A minibinder for a Fido domain protein

The binder covers a mostly helical surface of a Fido domain-containing protein from Oscillatoriales. Leucine, isoleucine and phenylalanine side chains make up much of this patch, with polar and charged residues among them.

The target sequence: MAIFTTFLLTFNTFVDRLIALHHQHKQRNILPEIEAAWLHHRFTQIHPFQDGNGRLARCLASLIFIQAGWFPLAVTRDDRAVYIHASEQADRGDLSWLVKLFAKKALPTLLLYRL

The starting binder, 69 residues long: MSEKIEELIQQLASNSGESPLEIVKKIFQEAQKQGLSMEEFKKELQEIAEESPDKGQKMFARLLLKILD

In silico complex, binder last:
């Protein structure tokens, strides 16, 4: 049985839009917390699904975190108010709150062997 | 377990210079090419998350499972 085509089509269409911008950030040595916050914001702004967009945006940000050698991004219940405020500020054009939150979550995983 | 999917997850874990979004897209396309159901694909990812000796592979497999959830 094929993987669910609607999910794959929707996900890949919006990811294709973001791939070039992520590649540009990587070439410019943009800090990983800035890349992750930007990617999270752009995905939530585009809002490609009816729901689950926040979860998916956090997953995409976690891709950046793990590649940076950090633990996956964890927005906990205690972070919720700060995270919602930061997301609202990003929607108003101020990404700095989301970058600050993600920077606090940047926990190196030096015990993980990256090869 | 699909050798190709595991290889792509290894590329994702090794930070091979390709955008991680491109590699994730390739992983999903490979699962579709192989005709895996969503459940079969999740099972392969679960096996990697539980059994791989490489912590990077485990973390990315778990992340892919969250994306599919």
């Amino acid at each position: 049985m094929a993987i669910f085509t609607t999910f794959l089509l929707t996900f890949n269409t919006f990811v294709d839009r973001l791939i070039a911008l992520h590649h540009q950030h990587k070439q410019r040595n943009i800090l990983p917390e800035i890349e992750a916050a930007w990617l999270h914001h752009r995905f939530t702004q585009i809002h490609p699904f009816q729901d689950g967009n926040g979860r998916l945006a956090r997953c995409l940000a976690s891709l950046i975190f793990i590649q940076a050698g950090w633990f996956p991004l964890a927005v906990t219940r205690d972070d919720r108010a700060v995270y919602i405020h930061a997301s609202e500020q990003a929607d108003r054009g101020d990404l700095s709150w989301l970058v600050k939150l993600f920077a606090k979550k940047a926990l190196p995983t030096l015990l993980l062997y990256r090869l | 377990m699909s050798e190709k999917i595991e290889e792509l997850i290894q590329q994702l874990a090794s930070n091979s210079g390709e955008s991680p979004l491109e590699i994730v897209k390739k992983i999903f396309q490979e699962a579709q090419k192989q005709g895996l159901s969503m459940e079969e694909f999740k099972k392969e990812l679960q096996e990697i998350a539980e059994e791989s000796p490489d912590k990077g592979q485990k973390m990315f497999a778990r992340l892919l499972l969250k994306i599919l959830d």

All structures and changes in binding described here are computed, and none is measured. Mutations are always in the binder, and each variant is compared with the parent sequence, the best design up to that point.

Is the binder with L21M, M59F and F60Y predicted to be weaker or stronger? Much weaker. In the parent, Leu21 rests against target Leu18 and Leu39, while Met59 and Phe60 share target Ile66. The variant cannot be placed reliably on the target, so its contacts are unknown. Extra bulk may fit these greasy sites poorly.

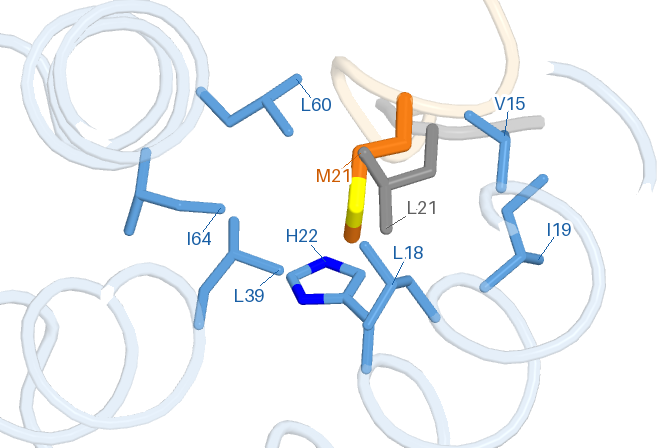
L21M near target Leu18 and Leu39, with the old side chain gray, the new one orange and target residues blue. Here and below, any dashes link polar atoms that lie close in one sampled model; the description keeps to bonds found in a majority of the models.

Before ordering P20K with D54N, should we expect them to hurt binding? Yes, predicted binding suffers. Binder Pro20 lies against target His22 and Gln67; lysine adds a backbone hydrogen bond with Gln67 but leaves His22. Binder Leu21 also loses target Leu39, and position 54 makes no lasting contact either way. The lost packing may outweigh the new bond.

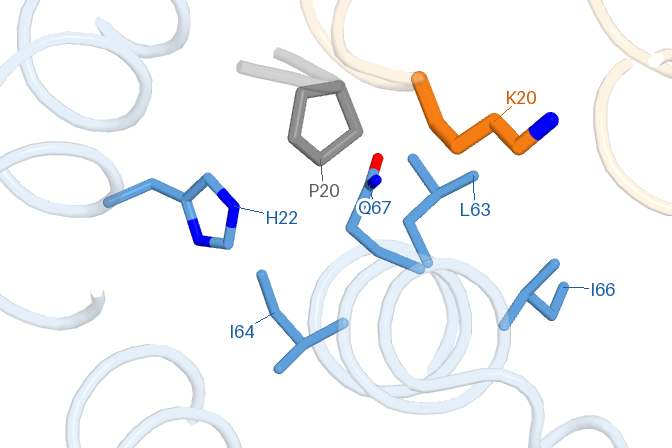
P20K near target His22 and Gln67.

Are D54A, K66W and L68F harmful or helpful to the modelled complex? Very harmful, leaving no dependable binding arrangement. In the parent, Lys66 makes a backbone hydrogen bond with target Arg55, Leu68 touches target Phe7, and Asp54 has no steady partner. Two new aromatic side chains might crowd this end of the binder.

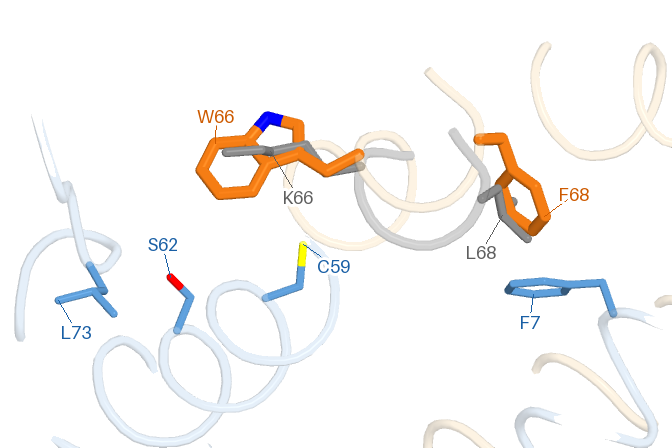
L68F and K66W, laid onto the earlier design's pose, near target Phe7 and Cys59.

Does the variant with V24L, K55G, F60W and K66R outperform the parent sequence? No, it is predicted to fall far short, and its position is uncertain. Binder Val24 and Phe60 both meet target Leu63 in the parent, so enlarging both could overfill that space. Glycine at 55 could also loosen the binder's fourth helix, and nothing isolates the effect of arginine at 66.

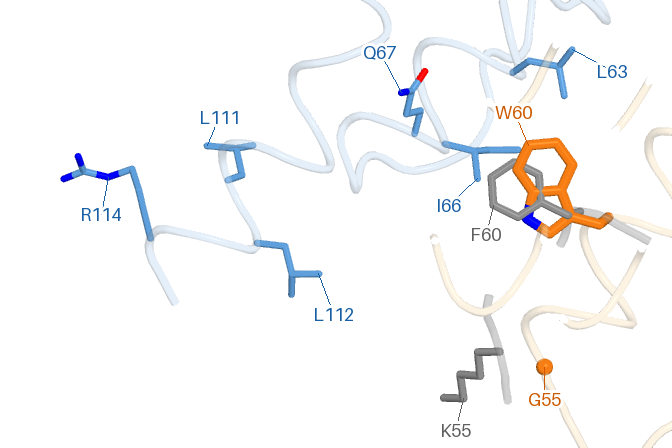
F60W and K55G near target Leu63, Ile66 and Leu112.

Imagine a binder that differs from the parent only by P20Y, Q32Y and E39I: how would its affinity compare? Predicted affinity is far lower, with no trustworthy placement. The tyrosines replace binder Pro20, beside target His22 and Gln67, and binder Gln32, beside target Leu8. Binder Glu39 has no regular partner, which makes the large rings the likelier trouble.

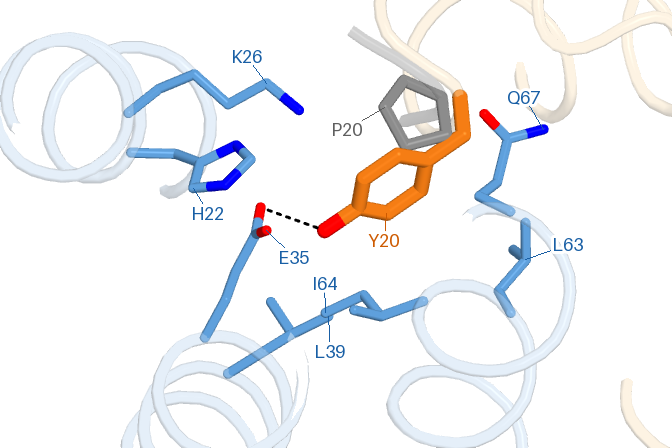
P20Y near target His22 and Gln67.

Do F60A and K66E make predicted binding weaker or stronger? Neither. Alanine gives up the phenyl ring's contacts with target Leu63 and Gln67 and only grazes Ile66, so the ring appears dispensable. Glutamate keeps the backbone hydrogen bond with target Arg55 and adds contact with Cys59. The parent sequence stays.

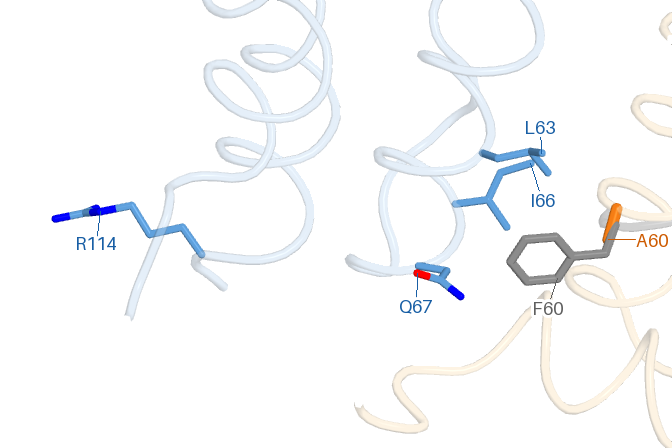
F60A near target Leu63, Ile66 and Gln67.

Would L21N, E22L, V24F and D69N hurt binding? Yes, severely in the prediction, which yields no reliable complex. Asparagine puts a polar amide where binder Leu21 meets two target leucines, and phenylalanine may be too large where Val24 meets target Phe11 and Leu63. The changes at 22, beside target Ile19, and at the peripheral 69 cannot be judged separately.

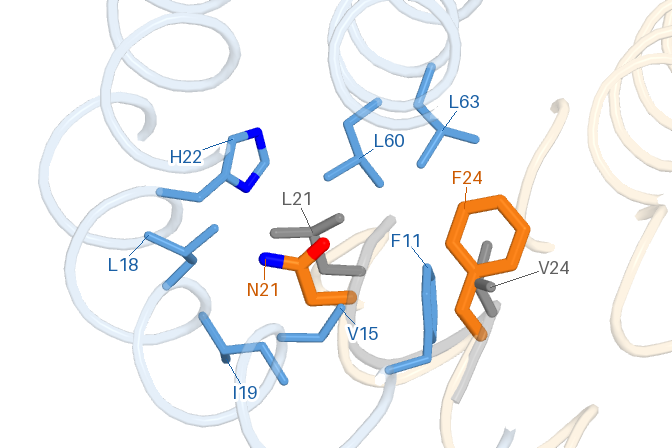
L21N and V24F, laid onto the earlier design's pose, near target Phe11, Leu18 and Leu63.

Is F28H with K66E harmful or helpful? The pair is predicted to be very harmful, and the binder finds no convincing position. Since K66E has already appeared in a neutral variant, suspicion falls on F28H. Binder Phe28 sits against target Leu8 and Phe11, a nonpolar surface that probably suits the more polar histidine poorly.

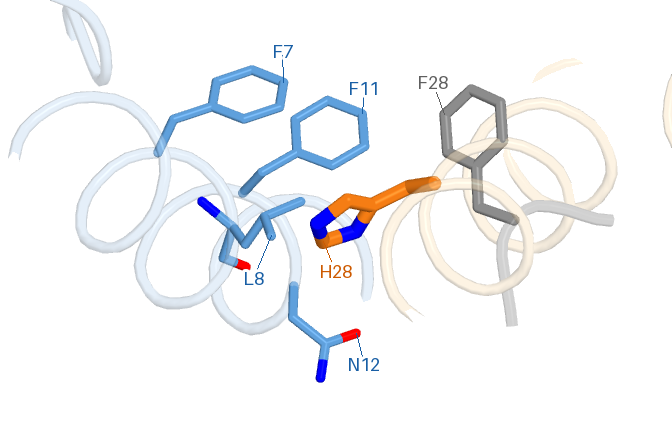
F28H near target Leu8 and Phe11.

Is it fair to say that G56K with I67M outperforms the parent sequence? Yes, by a wide predicted margin, and both mutations carry forward. Methionine keeps isoleucine's contacts with target Leu56 and Cys59, trades Phe7 for Phe11, and adds a backbone hydrogen bond with Arg55. Binder Phe28 now reaches target Phe7. The flexible methionine may fit this hollow better. Lys56 only brushes the target, but replacing glycine could steady its helix, so the credit cannot be divided.

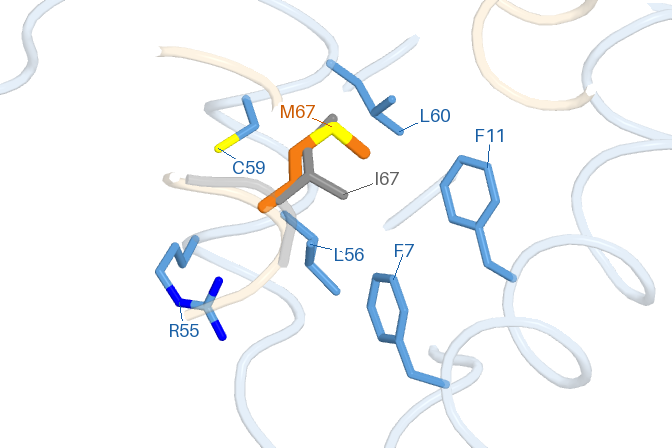
I67M near target Phe7, Phe11, Leu56 and Cys59.

How would affinity compare if this parent acquired V24I, M38Q and L68K? It is predicted to be lower. Positions 24 and 38 keep their partners, and Lys68 touches target Phe4 as well as Phe7, so lost contacts do not explain it. An amide and a charge may be poor company for those aromatic rings.

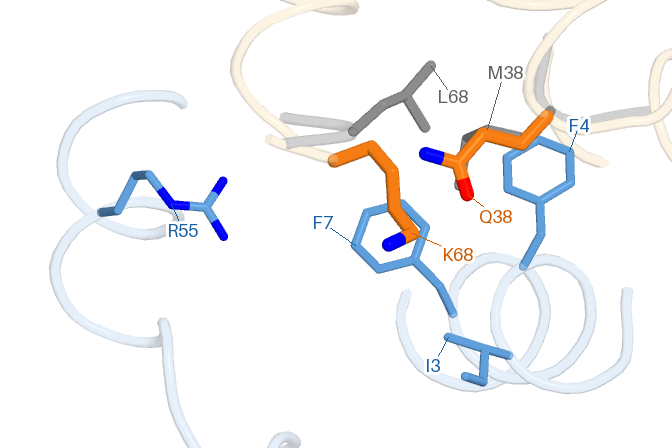
L68K and M38Q near target Phe4 and Phe7.

Weaker or stronger: the binder with L12A, Q32M and D69E? Weaker, as modelled. Binder Leu12 lies against target Leu63 and makes a backbone hydrogen bond with Gln67; with alanine both disappear. Met32 reaches target Leu9 as well as Leu8, and position 69 still only skims target Arg55. Losing the leucine plausibly outweighs the contacts gained.

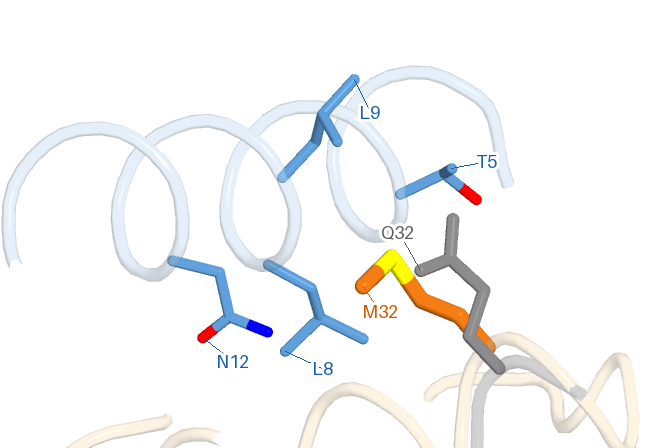
Q32M near target Leu8 and Leu9.

Should we expect P20V, Q29N, F60A and D69N to hurt binding? No, together they improve predicted binding, and all four enter the parent sequence. Val20 adds target Ile64 to proline's contacts with Leu63 and Gln67. Asn29 hydrogen-bonds to target Asn12, which the longer glutamine hardly reaches. Ala60 again sheds most of the ring's contacts, and Asn69 stays peripheral. Binder Ser14 gains a backbone hydrogen bond with target Gln67, while Met67 loses its bond with target Arg55. The closer fit at 20 and 29 may explain the gain.

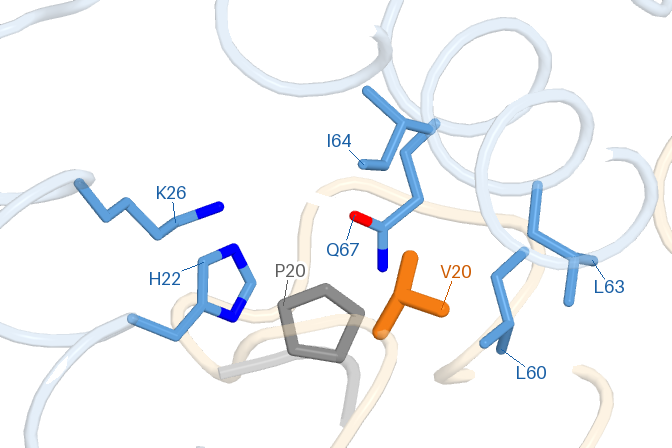
P20V near target Leu63, Ile64 and Gln67.

Are S14N, V20P and N29Q harmful or helpful? Harmful, in the prediction. Asn14 loses the backbone hydrogen bond with target Gln67, Pro20 loses contact with that same residue, and Gln29 loses the bond with target Asn12. This partial reversal supports Val20 and Asn29 without isolating either.

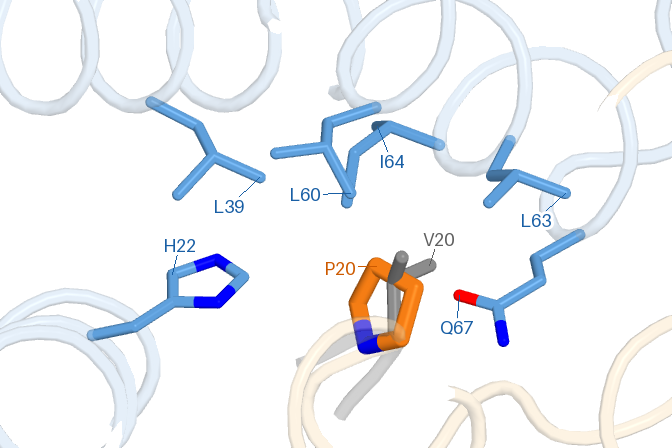
V20P near target Leu63, Ile64 and Gln67.

Does the variant with E6A, N15G and K66E outperform the parent sequence? No, its predicted binding is on par, and it is not kept. Position 6 has no steady target contact and 15 only grazes target Gln67, although binder Ser14 and Val20 lose their hold on that residue. Glu66 keeps lysine's contacts with target Arg55 and Cys59, suggesting that charge matters little here.

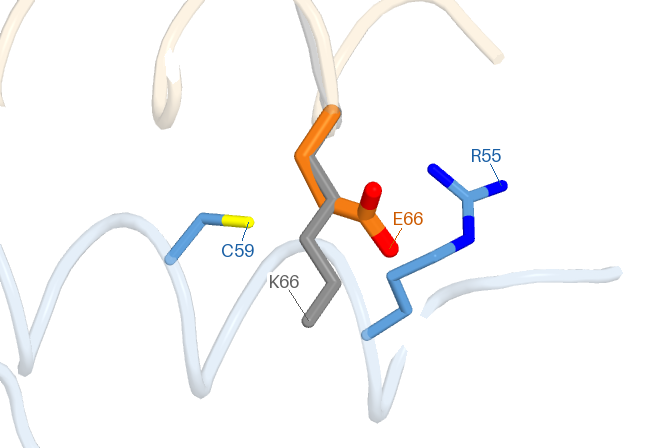
K66E near target Arg55 and Cys59.

Picture the parent with V20P, L21F and E22Y: how would its affinity compare? Predicted affinity is far lower. Phe21 gains target Leu63 and Ile64 but loses Val15, Pro20 trades Ile64 for His22, and Tyr22 lacks glutamate's hydrogen bond with target His23. Binder Leu12 and Ser14 both lose their backbone bonds with target Gln67. The larger ring at 21 may shift the binder out of its preferred seat.

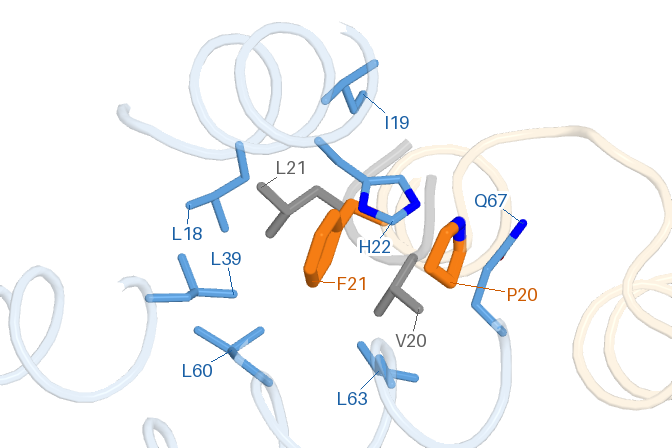
L21F and V20P near target Leu18, His22, Leu39 and Leu63.

With I23M, F41L and L63T, is the binder weaker or stronger? Stronger, by prediction, and all three carry forward. Met23 loses a faint contact with target Gln67, and Leu41 meets target Phe4 as phenylalanine does. Binder Thr63 keeps target Cys59 and Leu63 but releases Ser62 and Ile66. Binder Asn15 settles against target Gln67 as Ser14 loses its bond there. These contacts do not readily explain the improvement.

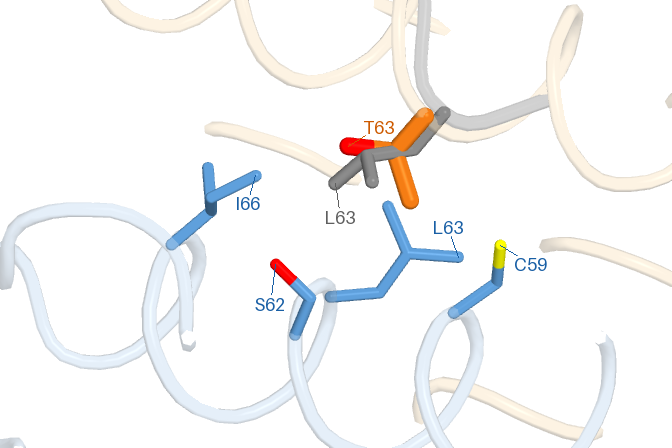
L63T near target Cys59, Ser62, Leu63 and Ile66.

This variant is the best overall, predicted to bind far better than the start through a confidently modelled interface. It carries P20V, I23M, Q29N, F41L, G56K, F60A, L63T, I67M and D69N.

The final sequence: MSEKIEELIQQLASNSGESVLEMVKKIFNEAQKQGLSMEELKKELQEIAEESPDKKQKMAARTLLKMLN

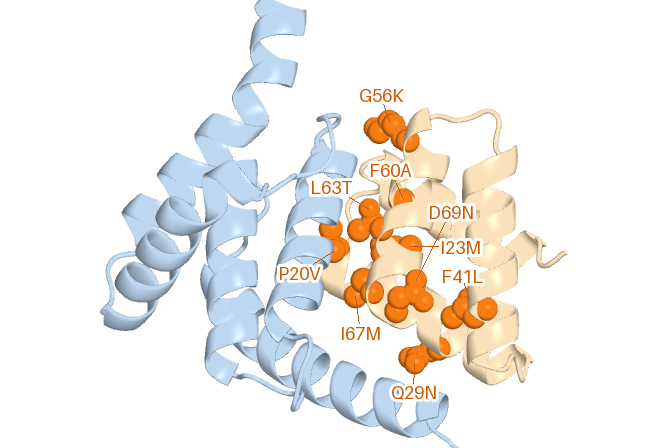
The whole final complex, with the target pale blue, the binder pale orange and side chains that differ from the start as orange spheres.

The predictions favor well-fitted nonpolar side chains across this target's hydrophobic face. That means binder Phe28 and Met67 around target Phe11, Met38, Leu41 and Leu68 over target Phe4 and Phe7, and Leu12, Val20, Leu21 and Val24 along the patch running from target Phe11 to Leu18 and Leu63. At the polar sites they favor binder Asn29 bonding to target Asn12, Lys25 forming a salt bridge with target Asp16, and backbone hydrogen bonds with target Arg55 and Gln67. Binder position 60 can be small, 63 accepts threonine, and 66 tolerates either lysine or glutamate.

The predictions discourage added aromatic bulk at binder positions 20, 21, 24 and 60, polar replacements at 21, 28, 38 and 68, and trimming Leu12. Because every variant combines mutations, each of these single-position preferences is an inference.